# A nanobody against ribonuclease VapC

The target is ribonuclease VapC from Acidobacteriota.

Target sequence: MSGFLIDTNIISEYNRPAGPNQGVESWLAGVEPDAQYISVLTLAELRKGIELLQPGKRRRELTAWYSHDLEEWFSGRVLPVDRRVAESWATLTSRLLRRGRPLPAIDSLIAATAIAHDLAIVTRNVRDYADSGVETVNPWVS

Starting nanobody, numbered sequentially rather than by an antibody scheme: QVQLVETGGGLVQPGGSLRLSCTASGFTSSYSPMTWYRQAPGKQRELVAVISGDGSTTNYTDSVRGRFTISRDNTKNMVYLQMNSLKPEDTAVYYCNVPFLGSWGQGTQVTVSS

Folding the sequences together gives this model.
Amino acid sequence: MSGFLIDTNIISEYNRPAGPNQGVESWLAGVEPDAQYISVLTLAELRKGIELLQPGKRRRELTAWYSHDLEEWFSGRVLPVDRRVAESWATLTSRLLRRGRPLPAIDSLIAATAIAHDLAIVTRNVRDYADSGVETVNPWVS
Amino acid sequence: QVQLVETGGGLVQPGGSLRLSCTASGFTSSYSPMTWYRQAPGKQRELVAVISGDGSTTNYTDSVRGRFTISRDNTKNMVYLQMNSLKPEDTAVYYCNVPFLGSWGQGTQVTVSS
């Protein structure tokens, strides 16, 4: 396992007014930042969440954060949905379809990204990936 | 490239106080939360305190709550940790960090001994 693919819910912890859950912080303190990646689809999910907010101070703050800070957080560690990921996705989703256990499209692409790059998915919602065979970590459970 | 520099450490007697400072070059944002961590010899780095980007929200690990205060001055791009009522178990190298940033600074040593 070469590292971790960080899910949207982990990143969102650091934008909560109360600050991140202590288990999330403790887990992050024990992992080298260079081993932590995100999918381009995670960027899309974060941006979509901001677009859905009502206009106002909070939306402007998150827009600025997304535009100025987030790229710096993961400089060089944003993984695209490229040919390598597409091939892993085809293998994964055909297997799941034959078993009658399809995943939603975004989840299957995130799982395929983790498979293609030999990453564990860090997420609160481990059940979302249970059928994929991908290793998961839930930092809220310590 | 972002560079984090911690200062303000030193040797202090139990019950004493220190104020740590953190500066970041190459990264200027009132939008990012900042975190203090510490690492004692032979132990894993642990969270100490976190402050939201605008400074309005703070949180602390239980062992320092009520004794330590995190603050920030975004006009100076500075984050601070005021440490009061220091105990020997607070002895550690203290680091500041932005979440997911690719490197740690050198830290600043805090030693609490009689």
């Amino acid at each position: 396992m070469s590292g971790f693919l960080i899910d949207t819910n982990i990143i969102s912890e650091y934008n909560r007014p109360a600050g991140p859950n202590q288990g999330v912080e403790s887990w992050l303190a024990g992992v080298e930042p260079d081993a932590q990646y995100i999918s381009v689809l995670t960027l899309a999910e974060l941006r979509k969440g901001i677009e859905l907010l009502q206009p106002g101070k909070r939306r402007r703050e998150l827009t600025a954060w997304y535009s100025h800070d987030l790229e710096e957080w993961f400089s060089g560690r944003v993984l695209p949905v490229d040919r390598r990921v597409a091939e892993s996705w085809a293998t994964l989703t055909s297997r799941l379809l034959r078993r009658g256990r399809p995943l939603p499209a975004i989840d299957s692409l995130i799982a395929a990204t983790a498979i293609a790059h030999d990453l564990a998915i860090v997420t609160r919602n481990v059940r979302d990936y249970a059928d994929s065979g991908v290793e998961t970590v839930n930092p809220w459970v310590s | 490239q972002v560079q984090l520099v911690e200062t303000g450490g030193g040797l202090v007697q139990p019950g004493g106080s220190l104020r740590l400072s953190c500066t970041a070059s190459g990264f200027t944002s009132s939008y990012s939360p900042m975190t203090w961590y510490r690492q004692a010899p032979g132990k894993q780095r642990e969270l100490v305190a976190v402050i939201s980007g605008d400074g309005s929200t703070t949180n602390y690990t239980d062992s320092v709550r009520g004794r330590f205060t995190i603050s920030r001055d975004n006009t100076k791009n500075m984050v601070y940790l005021q440490m009061n009522s220091l105990k020997p178990e607070d002895t550690a190298v203290y680091y500041c960090n932005v979440p997911f940033l690719g490197s740690w600074g050198q830290g600043t040593q805090v030693t609490v001994s009689s």

All structures and outcomes here are computed predictions, not measurements of affinity.

## CDR3 and the neighbouring loops

For valine 98 to aspartate, in CDR3, predicted binding is lower. The parent's Val98 rests against the target's Trp73, whereas the variant cannot be placed reliably on the target. A carboxylate is probably a poor neighbour for this aromatic surface.

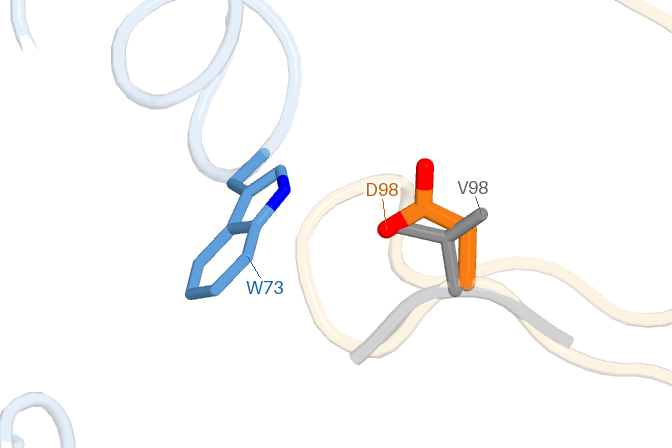
Valine 98 to aspartate near Trp73, overlaid on the parent's pose, with the old side chain gray, the new one orange and target residues blue. The close-ups each come from a single predicted structure, whose polar contacts are dashed; the description keeps to bonds found in a majority of the models.

The variant changing phenylalanine 100 to leucine, also in CDR3, is expected to fall behind the parent. Phe100 nestles among the target's Ile11, Tyr14, Leu28, Trp73 and Phe74, and its backbone hydrogen-bonds to Arg77. With leucine, the binding mode is uncertain, suggesting that this hydrophobic pocket needs a larger, flatter side chain.

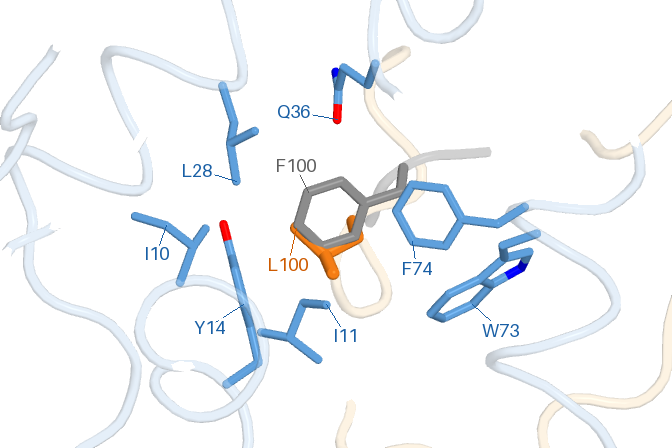
Phenylalanine 100 to leucine, with the target's Ile10, Ile11, Tyr14, Leu28, Gln36, Trp73 and Phe74.

Following serine 29 to asparagine and tyrosine 31 to glutamine, both in CDR1, the modelled complex is less stable. The original residues only graze the target's Asp69 and Glu61, respectively, and no dependable arrangement emerges for the variant. Such light contacts explain little, and neither change can be singled out.

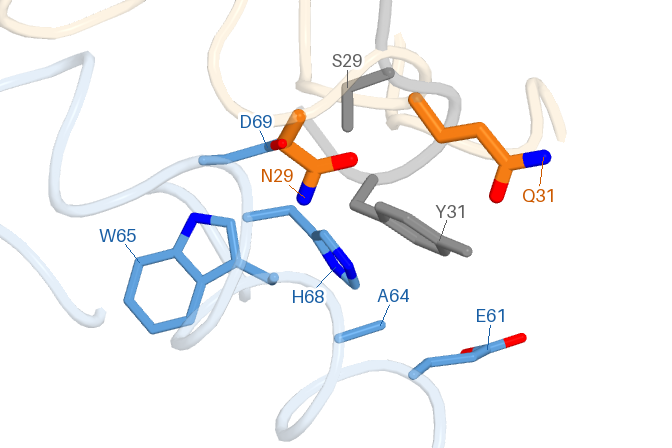
Serine 29 to asparagine and tyrosine 31 to glutamine, overlaid on the parent's pose near the target's Glu61, Trp65, His68 and Asp69.

Aspartate 54 to serine in CDR2, with glycine 102 to glutamate in CDR3, is predicted to be worse. Asp54 has no lasting partner, while Gly102 brushes the target's Pro33, Asp34 and Arg77. The variant's placement is unresolved. Glutamate could crowd this spot or repel Asp34, but its effect is not isolated.

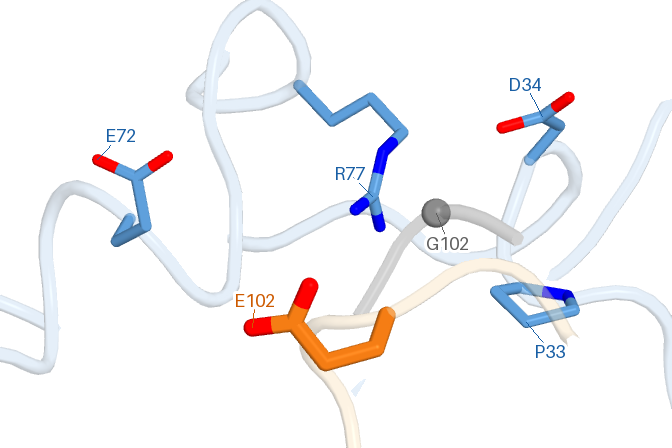
Glycine 102 to glutamate, overlaid on the parent's pose near the target's Pro33, Asp34, Glu72 and Arg77.

Changing the binder's proline 33 to aspartate, in CDR1, should make binding weaker, according to the prediction. The proline lies against the target's Tyr14, and the variant finds no convincing fit. Replacing a rigid, nonpolar ring with a charge may cost both loop shape and contact.

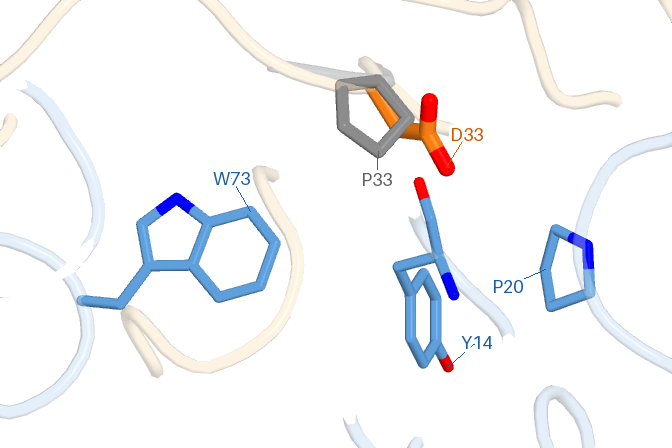
Proline 33 to aspartate, overlaid on the parent's pose near the target's Tyr14, Pro20 and Trp73.

## CDR1 and its surroundings

For threonine 28 to serine, in CDR1, predicted binding is higher, and this variant becomes the parent. Neither residue keeps a contact with the target, but the nanobody shifts. Its Tyr31 now meets the target's His68, Ser32 meets Trp73, and Trp104 meets Ala29. Meanwhile the binder's Pro33 leaves Tyr14, and Phe100 loses its hydrogen bond to Arg77. The benefit appears indirect, and the contacts do not reveal why removing a methyl group moves the binder.

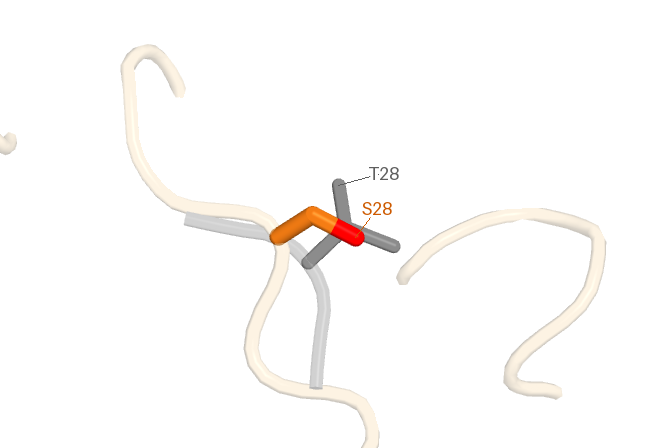
Threonine 28 to serine, with no target residue near enough to be drawn.

Combining threonine 35 to lysine in CDR1 with phenylalanine 100 to valine in CDR3 is expected to leave the variant far behind the parent. Thr35 has no regular partner, but Phe100 now also reaches the target's Ile6 and Ile10. The variant has no trustworthy docking position. As with leucine, an underfilled pocket is plausible, although the lysine may contribute.

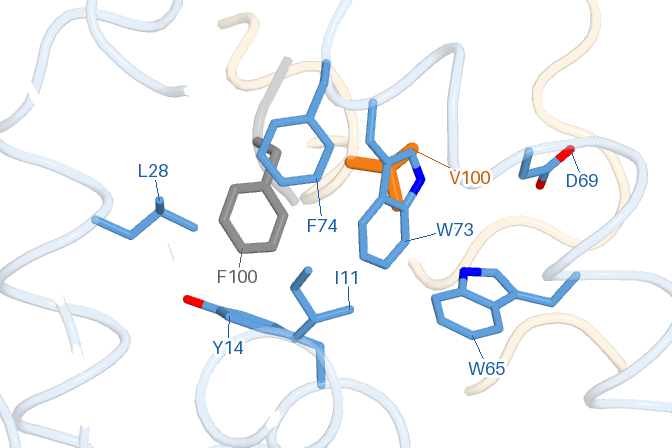
Phenylalanine 100 to valine, overlaid on the parent's pose near the target's Ile11, Tyr14, Leu28, Trp73 and Phe74.

Following aspartate 54 to serine alone, in CDR2, the modelled complex is less stable. Asp54 now sits near the target's similarly charged Glu61, so a neutral residue might seem helpful. Yet the variant's orientation is uncertain, and removing the charge is evidently not sufficient.

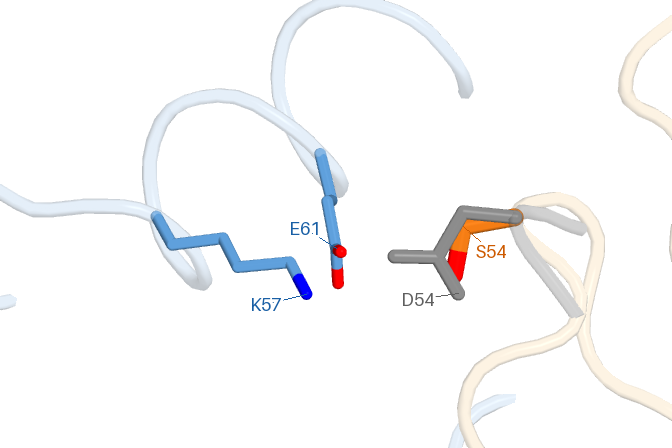
Aspartate 54 to serine, overlaid on the parent's pose near the target's Lys57 and Glu61.

Phenylalanine 27 to tyrosine, in CDR1, is predicted to be worse. The parent's ring leans on the target's Asp69 and Glu72, while the variant cannot be positioned with confidence. These contacts do not explain why an added hydroxyl is unfavorable.

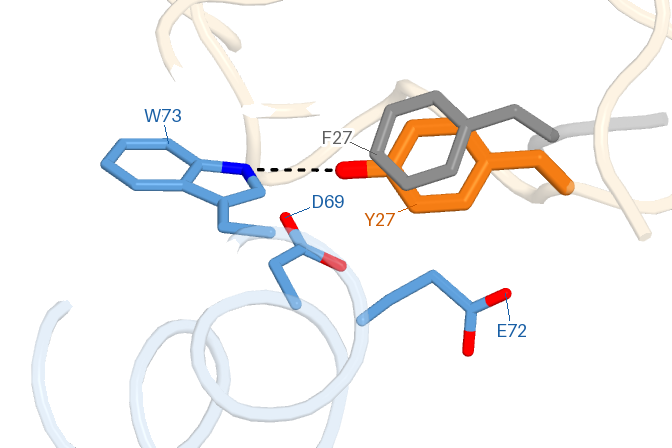
Phenylalanine 27 to tyrosine, with the target's Asp69, Glu72 and Trp73.

## Around the target's Glu61 and Glu72

Changing aspartate 54 to leucine, in CDR2, should tighten the modelled binding, and the change is carried forward. In place of the like-charge pairing, Leu54 lies against the target's Glu61 and hydrogen-bonds to it through the backbone. The backbones of the binder's Gly55 and Ser56 bond to Glu61 too. Since serine also removes the charge and fares worse, leucine's nonpolar bulk probably helps seat the loop around the glutamate.

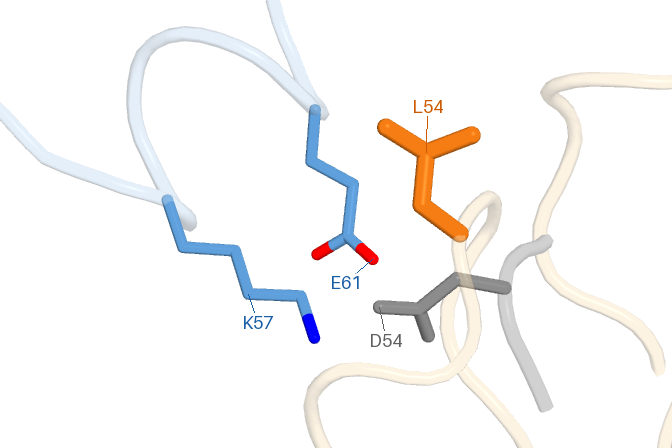
Aspartate 54 to leucine, with the target's Lys57 and Glu61.

For phenylalanine 27 to lysine, in CDR1, predicted binding is higher, making this the new parent. Phe27, by now against the target's Trp73, gives way to a lysine that only skims Glu72 and Ser75, while the binder's Leu101 gains contact with Trp73. Lysine may suit the acidic surroundings or, unlike tyrosine, make room for Leu101. No salt bridge is evident.

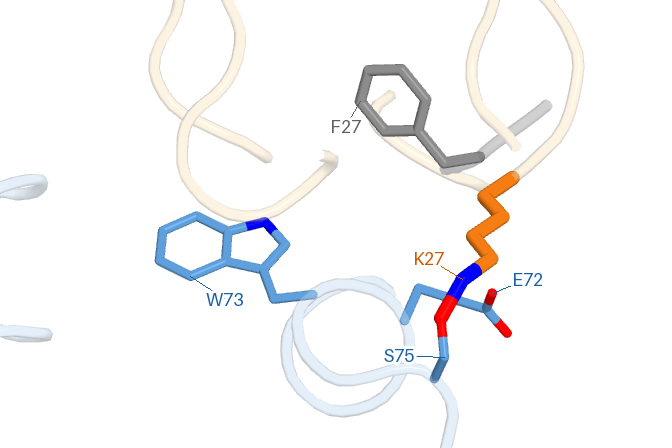
Phenylalanine 27 to lysine, with the target's Glu72, Trp73 and Ser75.

The variant with serine 28 to histidine and serine 29 to glycine, in CDR1, is expected to come out ahead, and both changes are retained. Ser28 hydrogen-bonds to the target's Asp69, whereas His28 rests against Glu72 and bonds to it instead. Position 29 stays in marginal contact with Asp69, and the binder's Phe100 loses touch with Ile11. Histidine's reach and glycine's flexibility could each help, but their contributions cannot be separated.

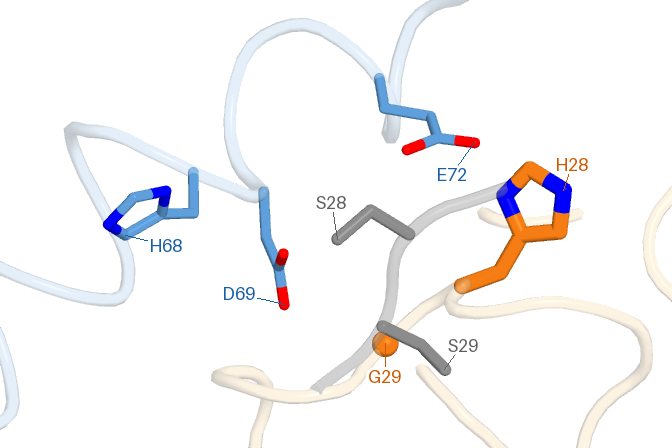
Serine 28 to histidine and serine 29 to glycine, with the target's His68, Asp69 and Glu72.

Following serine 52 to arginine and leucine 54 to glycine, in CDR2, the modelled complex is much less stable. Both original residues hydrogen-bond to the target's Glu61, and the variant has no well-defined binding mode. Despite its complementary charge, arginine may be too large, while glycine gives up leucine's nonpolar contact. Either could be responsible.

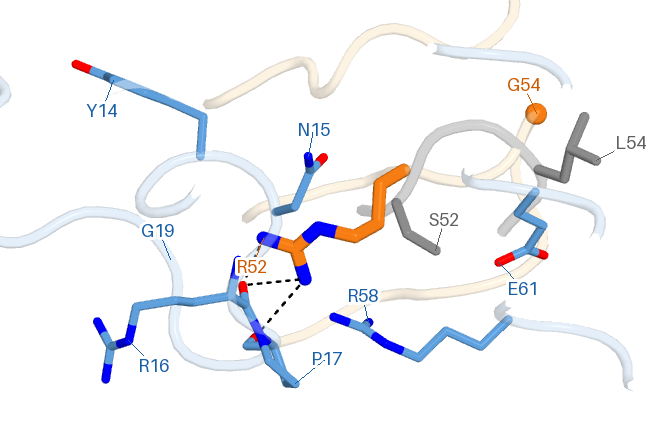
Serine 52 to arginine and leucine 54 to glycine, overlaid on the parent's pose near the target's Tyr14, Asn15, Arg16, Arg58 and Glu61.

## The Tyr14 surface and CDR2

Proline 99 to lysine, in CDR3, is predicted to be far worse. Pro99 touches the target's Tyr14 and Trp73. Lysine keeps Tyr14, leaves Trp73, reaches Leu28 and forms a salt bridge with Glu25, but the binder's Arg45 loses its own bridge to that glutamate. The binder's Pro33 gains Asn15, Phe100 exchanges Ile6 for Gln36, and His28 no longer rests against Glu72. Lysine thus seems merely to replace an existing ion pair while disturbing the fit.

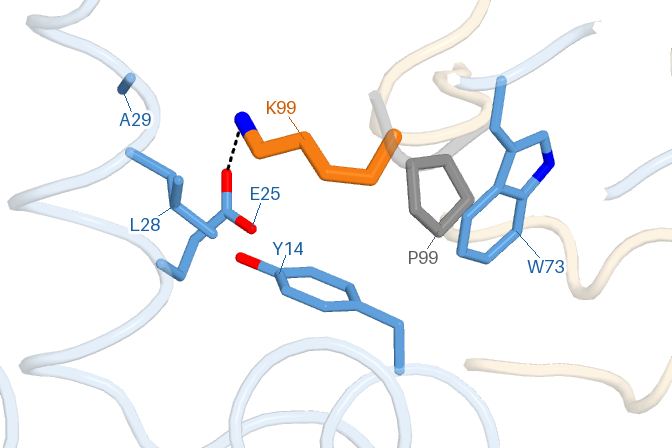
Proline 99 to lysine, with the target's Tyr14, Glu25, Leu28, Ala29 and Trp73.

Changing serine 56 to asparagine, in CDR2, should make little difference to predicted binding, and the parent is kept. Both residues hydrogen-bond to the target's Glu61 through backbone and side chain. Asparagine also lies against Glu61 and Lys57 and bonds to the latter's backbone, but the binder's Thr57 loses contact with Pro17. The gains and loss may roughly cancel.

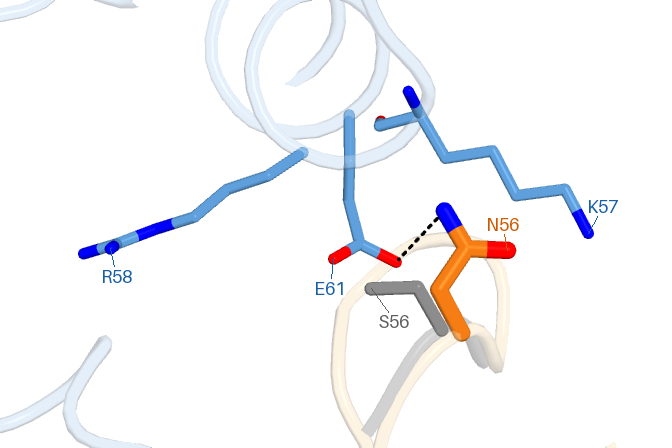
Serine 56 to asparagine, with the target's Lys57, Arg58 and Glu61.

For valine 50 to proline, in CDR2, predicted binding is much lower. Valine contacts the target's Gly19, whereas proline meets Pro20 as the nanobody repositions. The binder's Tyr31 moves from His68 to Glu61, its Pro33 returns to Tyr14, and Thr35 hydrogen-bonds to Glu25. However, the bonds from His28 to Glu72 and from the Ser30 backbone to Asp69 disappear. Proline may distort the base of CDR2, displacing CDR1 in turn.

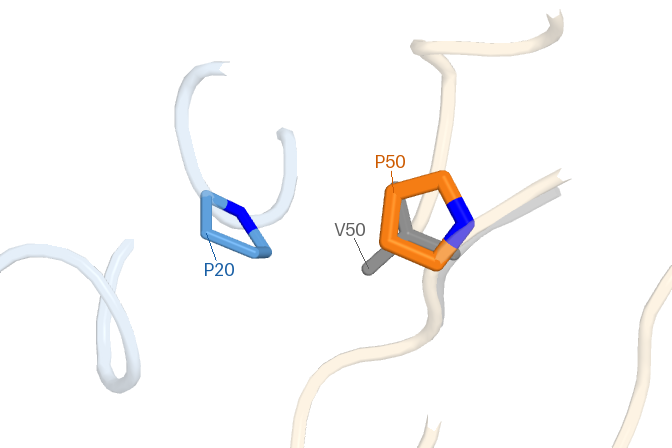
Valine 50 to proline near the target's Pro20, with the parent overlaid on the variant's pose.

## The interface as a whole

The best design carries phenylalanine 27 to lysine, threonine 28 to histidine (by way of serine), serine 29 to glycine and aspartate 54 to leucine. Its interface is modelled with confidence, and it is predicted to bind far better than the starting nanobody.

Final sequence: QVQLVETGGGLVQPGGSLRLSCTASGKHGSYSPMTWYRQAPGKQRELVAVISGLGSTTNYTDSVRGRFTISRDNTKNMVYLQMNSLKPEDTAVYYCNVPFLGSWGQGTQVTVSS

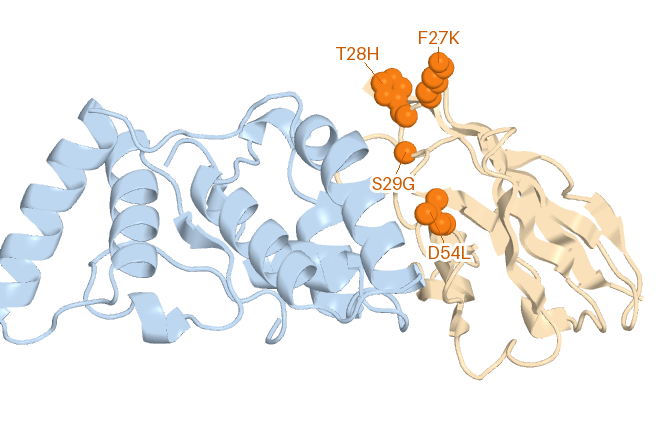
The final complex, with the target pale blue, the binder pale orange and side chains that differ from the start as orange spheres.

The predictions favor a hydrophobic CDR3, with Phe100 among the target's Ile6, Tyr14, Leu28, Trp73 and Phe74, flanked by Pro99 and Leu101 against Trp73. In CDR1, they favor lysine at 27 and hydrogen-bond donors facing the acidic surface: His28 for Glu72, and residues 30 to 32 for Asp69, with Tyr31 covering Trp65 and His68. In CDR2, they favor surrounding Glu61 with Ser52, a nonpolar Leu54, Gly55, and serine or asparagine at 56. The framework's Arg45 completes the interface by pairing with Glu25.

The predictions argue against a smaller aliphatic residue at binder position 100, aspartate at 33 or 98, lysine at 99, proline at 50, tyrosine at 27 and serine at 54. A complementary charge or extra contact appears to offer little when it displaces interactions already in place.